User: My target is a mycothiol-dependent maleylpyruvate isomerase metal-binding domain-containing protein from candidate-phyla bacteria. How does my starting minibinder sit on it?

Target: MTAKDELLNAGAREHKAFHEALRGLNEEQMTEVWLGTWSVKDIVAHMSGWHREMGAALERIARGERPIPEGVRYDDVDAWNAGFAAAARDAKVADVLLEFDKSHASFMHVAATVSAERYQPGKTAYKIVDLNSAHHYKEHGDQIRAWRTTRGI

Starting design: RRRDDDDDFDDEGNPEGQFFAVAAFLMSGASNALLMAYLEALESSGRASPFVRALLRLMRRTPGLSEEEQRRLIQELLRRYQDEFERRRRRRQ

Expert: The binder's helix 2 lays Phe20 and Met27 against a hydrophobic surface that includes target Trp50, Met54 and Tyr74. The loop carrying binder Phe9 and Asp10 reaches target Pro67 and Thr124, while helix 5 follows target residues 72–78. All structures and outcomes here are computed, not measured.

User: What does F9D do?

Expert: It underperforms in silico. The loop's phenyl ring rests against target Glu65, Arg66 and Pro67, whereas aspartate only grazes Gly64. Binder Asp10 also loses its salt bridge to target Arg118, suggesting that the ring positions its neighbor.

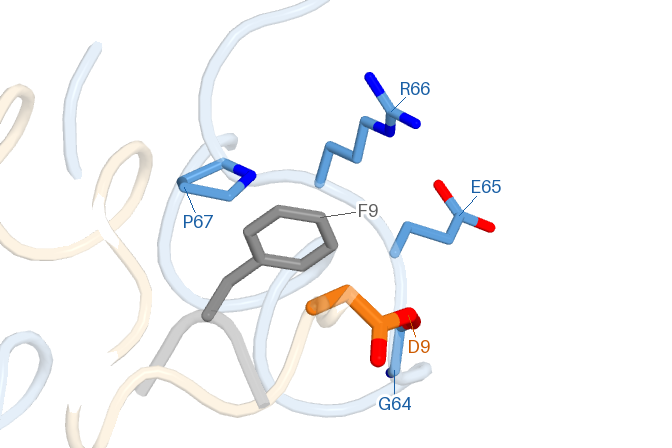
F9D with target Gly64, Glu65, Arg66 and Pro67, showing the old side chain in gray, the new in orange and the target in blue. In every panel, a dashed line is a polar contact in that particular model; some don't hold up in repeat predictions, and the text doesn't count them.

User: And L78W, in helix 5?

Expert: It is predicted to be very harmful. Leucine lies against target Asp75. Tryptophan may be too bulky, but the design cannot be placed reliably, so the cause is uncertain.

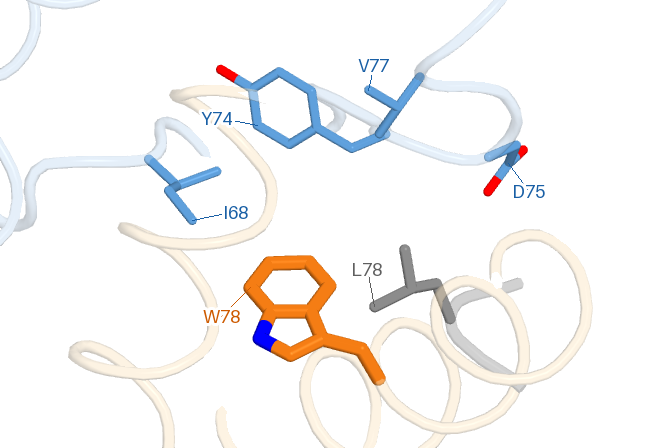
L78W with target Ile68, Tyr74, Asp75 and Val77.

User: What about D8E in the loop?

Expert: It is predicted to weaken binding. Aspartate brushes target Arg118 and Lys123, while glutamate finds no lasting partner. Binder Asp10 loses contact with target Ile61 and a hydrogen bond to Ala125, so the extra length may unsettle the loop.

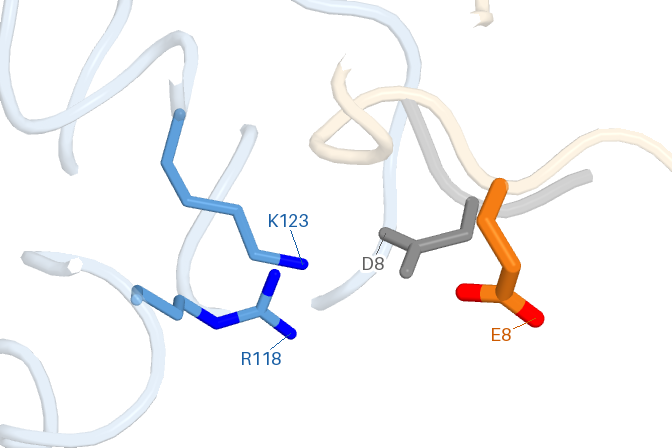
D8E with target Arg118 and Lys123.

User: How do E16I and Q75M fare together?

Expert: The design underperforms in silico. In helix 2, isoleucine forfeits the salt bridge to target Arg66. In helix 5, methionine touches target Asp76, Val77 and Asp78 without glutamine's hydrogen bonds. Either polar loss could matter.

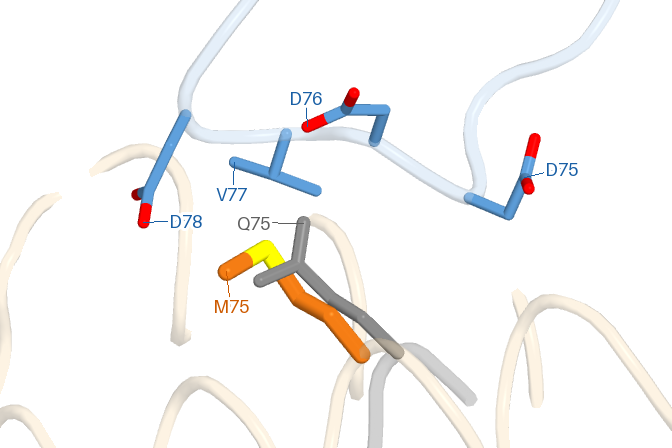
Q75M with target Asp75, Asp76, Val77 and Asp78.

User: And D11N?

Expert: It is predicted to be harmless, with no gain. Either loop residue only skims target Thr124, so the charge seems dispensable.

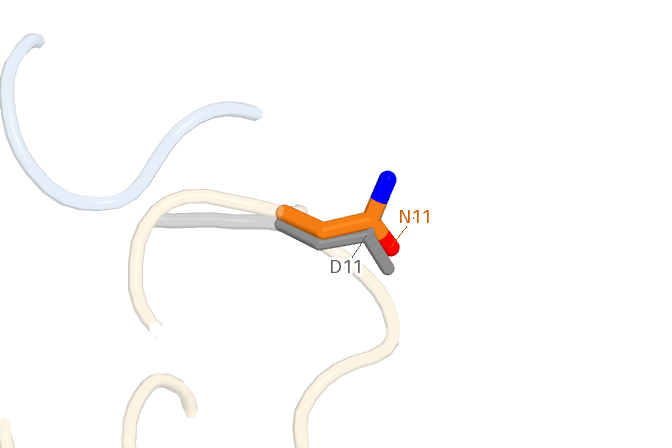
D11N, with no target residue near enough to draw.

User: What about A24W with S28Y, in helix 2?

Expert: The pair is predicted to be harmful. Tryptophan trades alanine's contact with target Trp50 for Lys127, Ile128 and Leu131. Tyrosine gains a hydrogen bond to target Asn132, but the one to His136 disappears. Binder Asp10 loses its backbone pairing with target Thr124, so the combined bulk may displace the loop.

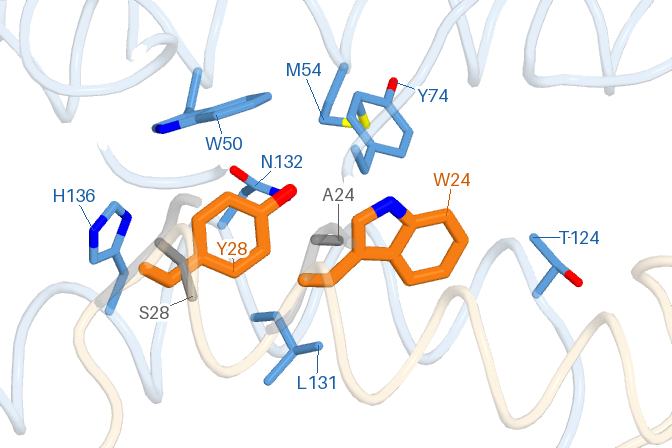
A24W and S28Y with target Trp50, Leu131, Asn132 and His136.

User: And A21V, in the same helix?

Expert: This design outperforms the start in silico and becomes the parent. Alanine hardly reaches target Leu131, whereas valine nestles against Thr124 and Lys127, plausibly filling a small gap.

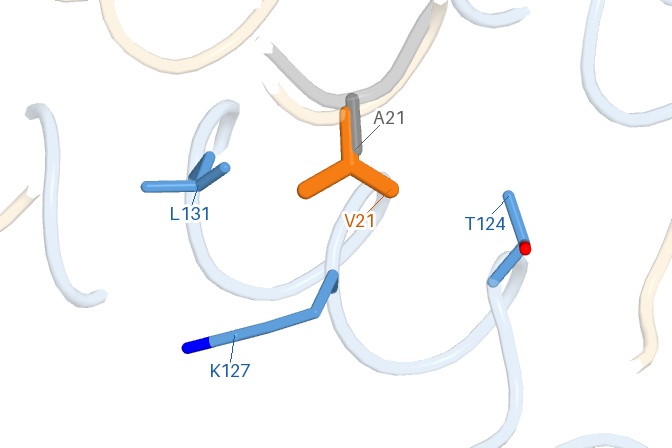
A21V with target Thr124, Lys127 and Leu131.

User: What does Y38Q do in helix 3?

Expert: Predicted binding is about unchanged, and the parent stays. Glutamine gives up most of tyrosine's contact with target Lys127, which apparently contributes little.

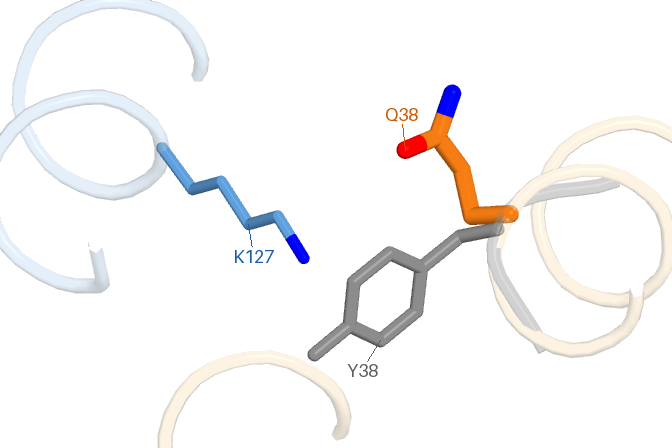
Y38Q with target Lys127.

User: And R92D, at the end of helix 5?

Expert: It is neutral in silico and is not kept. Arginine sits near the similarly charged target Arg66. Aspartate removes that potential repulsion but makes no stable contact.

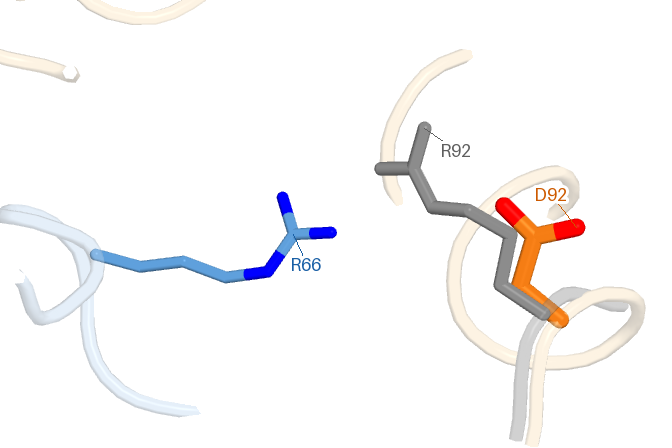
R92D with target Arg66.

User: How about L34E in helix 3?

Expert: It is predicted to strengthen binding and joins the parent. Leucine only grazes target His135, while glutamate hydrogen-bonds to it. That bond seems to outweigh the nearby negative charge of target Glu139.

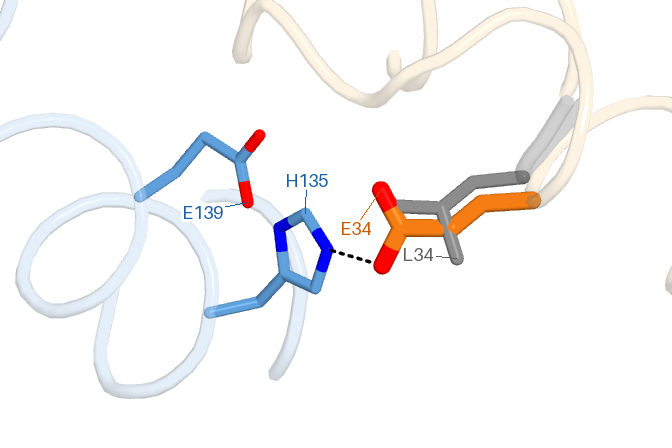
L34E with target His135 and Glu139.

User: What about A24L with F25Y?

Expert: The pair is predicted to be helpful, and both edits carry forward. In the parent, both helix 2 positions touch target Leu131. Leucine adds Met54, Lys127 and Ile128 of the target, and tyrosine adds a hydrogen bond to Lys127. Fuller nonpolar packing, the new hydroxyl or both could be responsible.

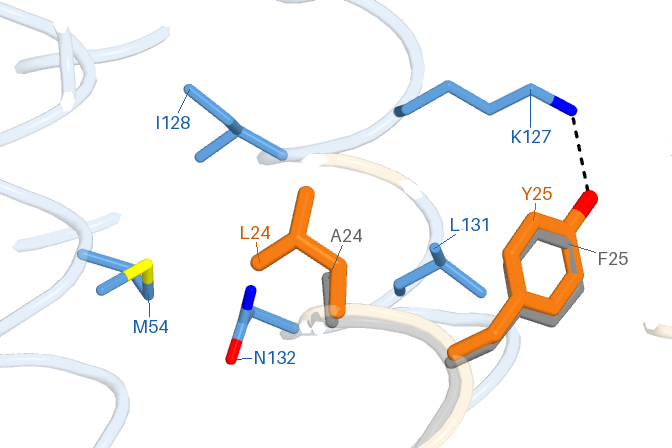
A24L and F25Y with target Met54, Lys127, Ile128 and Leu131.

User: And L78M?

Expert: It underperforms the parent in silico. Both side chains meet target Asp75, so the local contacts don't explain it. Farther away, target Thr124 loses its contact with binder Val21 and its backbone pairing with binder Asp10.

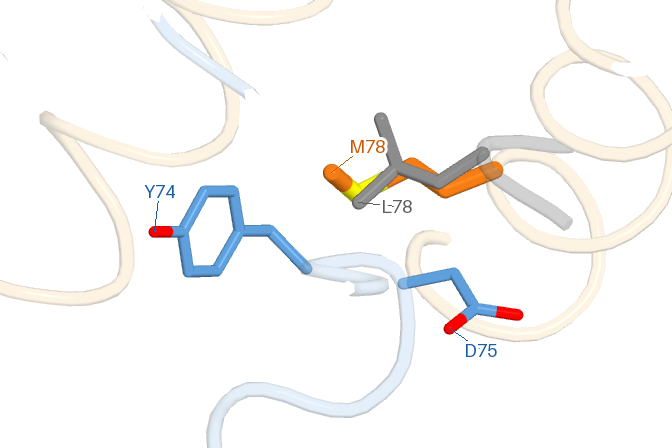
L78M with target Tyr74 and Asp75.

User: What do R1M and F9W do together?

Expert: They are predicted to weaken binding. Binder position 1 stays unengaged either way. Tryptophan extends the ring's packing to target Ile61, Arg118 and Thr124, but position 9's backbone hydrogen bond to Thr124 goes, and binder Asp10 loses contact with target Ile61 and Lys123.

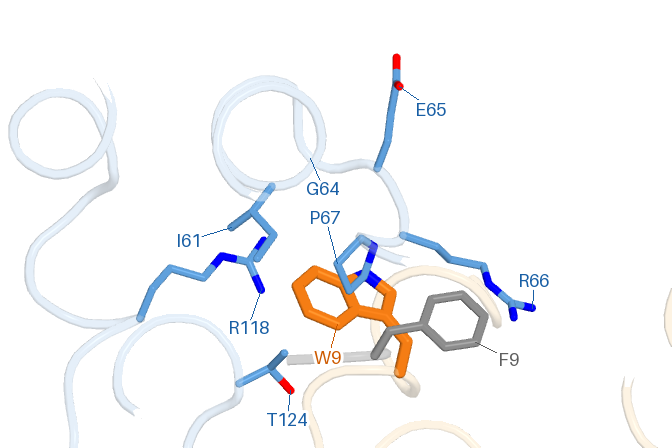
F9W with target Ile61, Pro67, Arg118 and Thr124.

User: And S31P?

Expert: It is predicted to be harmless, but is not kept. This loop serine has no consistent partner and proline merely brushes target Glu139, so little changes.

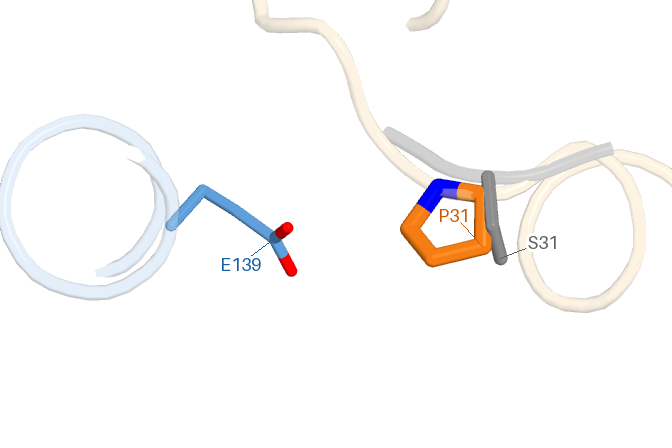
S31P with target Glu139.

User: What about F9W alone?

Expert: By itself, it is predicted to be harmful. The larger ring again covers more surface, but binder Asp10 loses contact with target Ile61 and hydrogen bonds to Thr124 and Ala125. Tryptophan probably crowds its neighbor out of place.

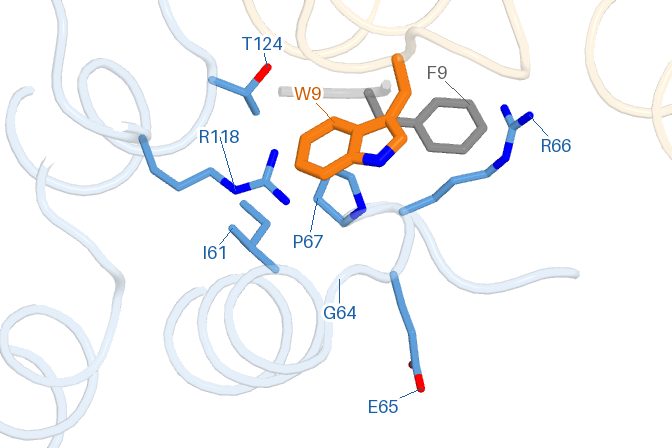
F9W with target Ile61, Glu65, Arg66 and Thr124.

User: And F9D with S28H?

Expert: The design underperforms by a wide margin in silico. Aspartate keeps only a trace of the ring's contact with target Glu65, and binder Asp10 loses its backbone pairing. Histidine retains serine's contacts with target Leu131 and His136, adding Trp50 and a hydrogen bond to Asn132. F9D hurt earlier, but histidine's share is unknown.

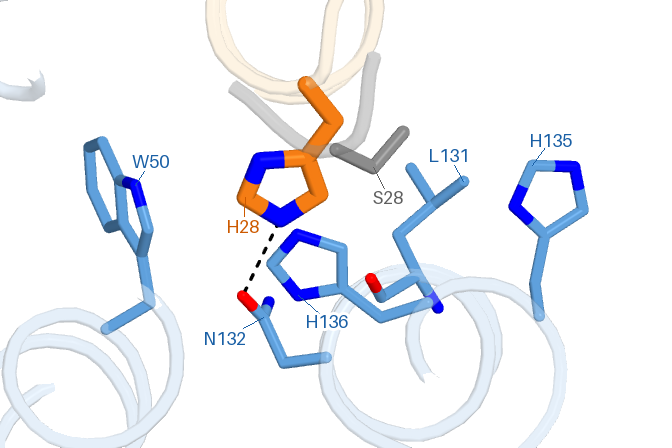
S28H with target Trp50, Leu131, Asn132 and His136.

User: How does F9W fare with S28A?

Expert: Binding is predicted to weaken. Alanine preserves serine's contacts with target Leu131 and His136, while binder Asp10 loses the same contacts as with F9W alone. That makes tryptophan the likelier cause.

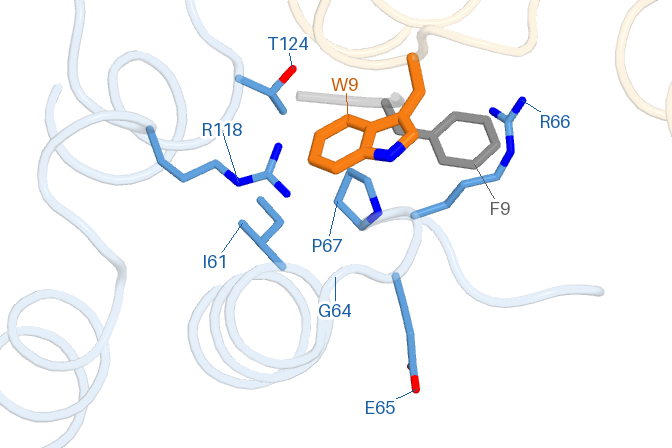
F9W with target Ile61, Arg66, Arg118 and Thr124.

User: And E86D in helix 5?

Expert: It is level with the parent in silico and is not kept. Aspartate forms a salt bridge with target Arg73, which glutamate scarcely reaches. It may add little because binder Asp83 already pairs with that arginine.

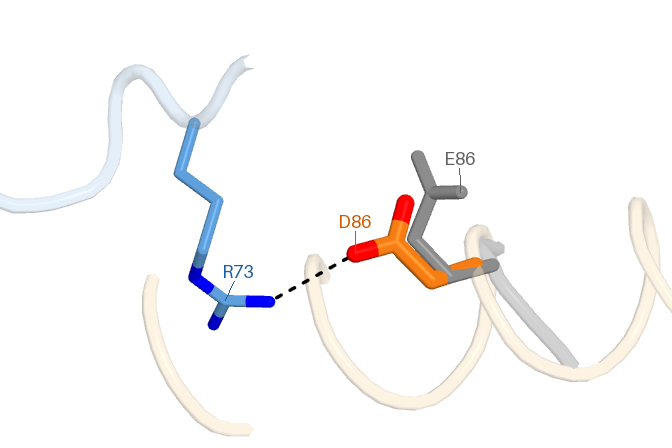
E86D with target Arg73.

User: Which design is best overall, and what does this target want?

Expert: The design carrying A21V, A24L, F25Y and L34E, which far outperforms the start in silico and has a confidently predicted interface.

Final design: RRRDDDDDFDDEGNPEGQFFVVALYLMSGASNAELMAYLEALESSGRASPFVRALLRLMRRTPGLSEEEQRRLIQELLRRYQDEFERRRRRRQ

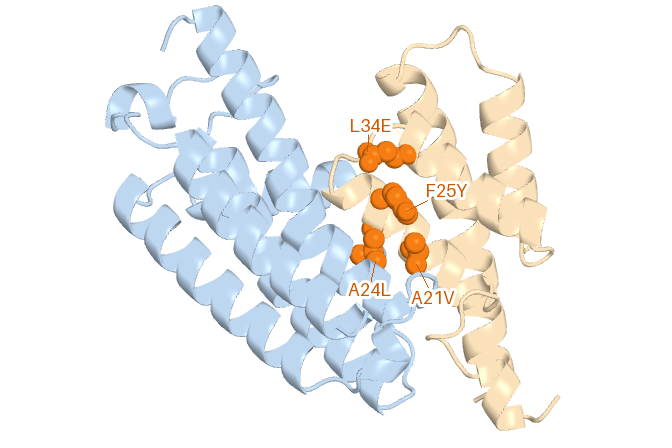
The final complex, with the target pale blue, the binder pale orange and the side chains changed from the start as orange spheres.

The predictions favor a closely fitted, mostly hydrophobic helix 2. Binder Phe20, Val21 and Leu24 cover the patch formed by target Met54, Thr124, Lys127, Ile128 and Leu131, while binder Met27 meets target Trp50. They also favor hydrogen-bonding side chains nearby: binder Glu34 for target His135, and binder Tyr25 for target Lys127, although Tyr25 and Leu24 are only assessed together.

In the binder's loop, they favor phenylalanine at 9 and aspartate at 8, beside an Asp10 that holds target Arg118, Thr124 and Ala125. Along helix 5, the best design keeps Leu78 and the polar Gln75, Gln82 and Asp83 against target residues 72–78.

The predictions argue against aspartate or tryptophan at binder position 9, tryptophan or methionine at 78, large aromatics at both 24 and 28, and nonpolar replacements at both 16 and 75. Extra contacts tend not to pay when Asp10 loses its hold.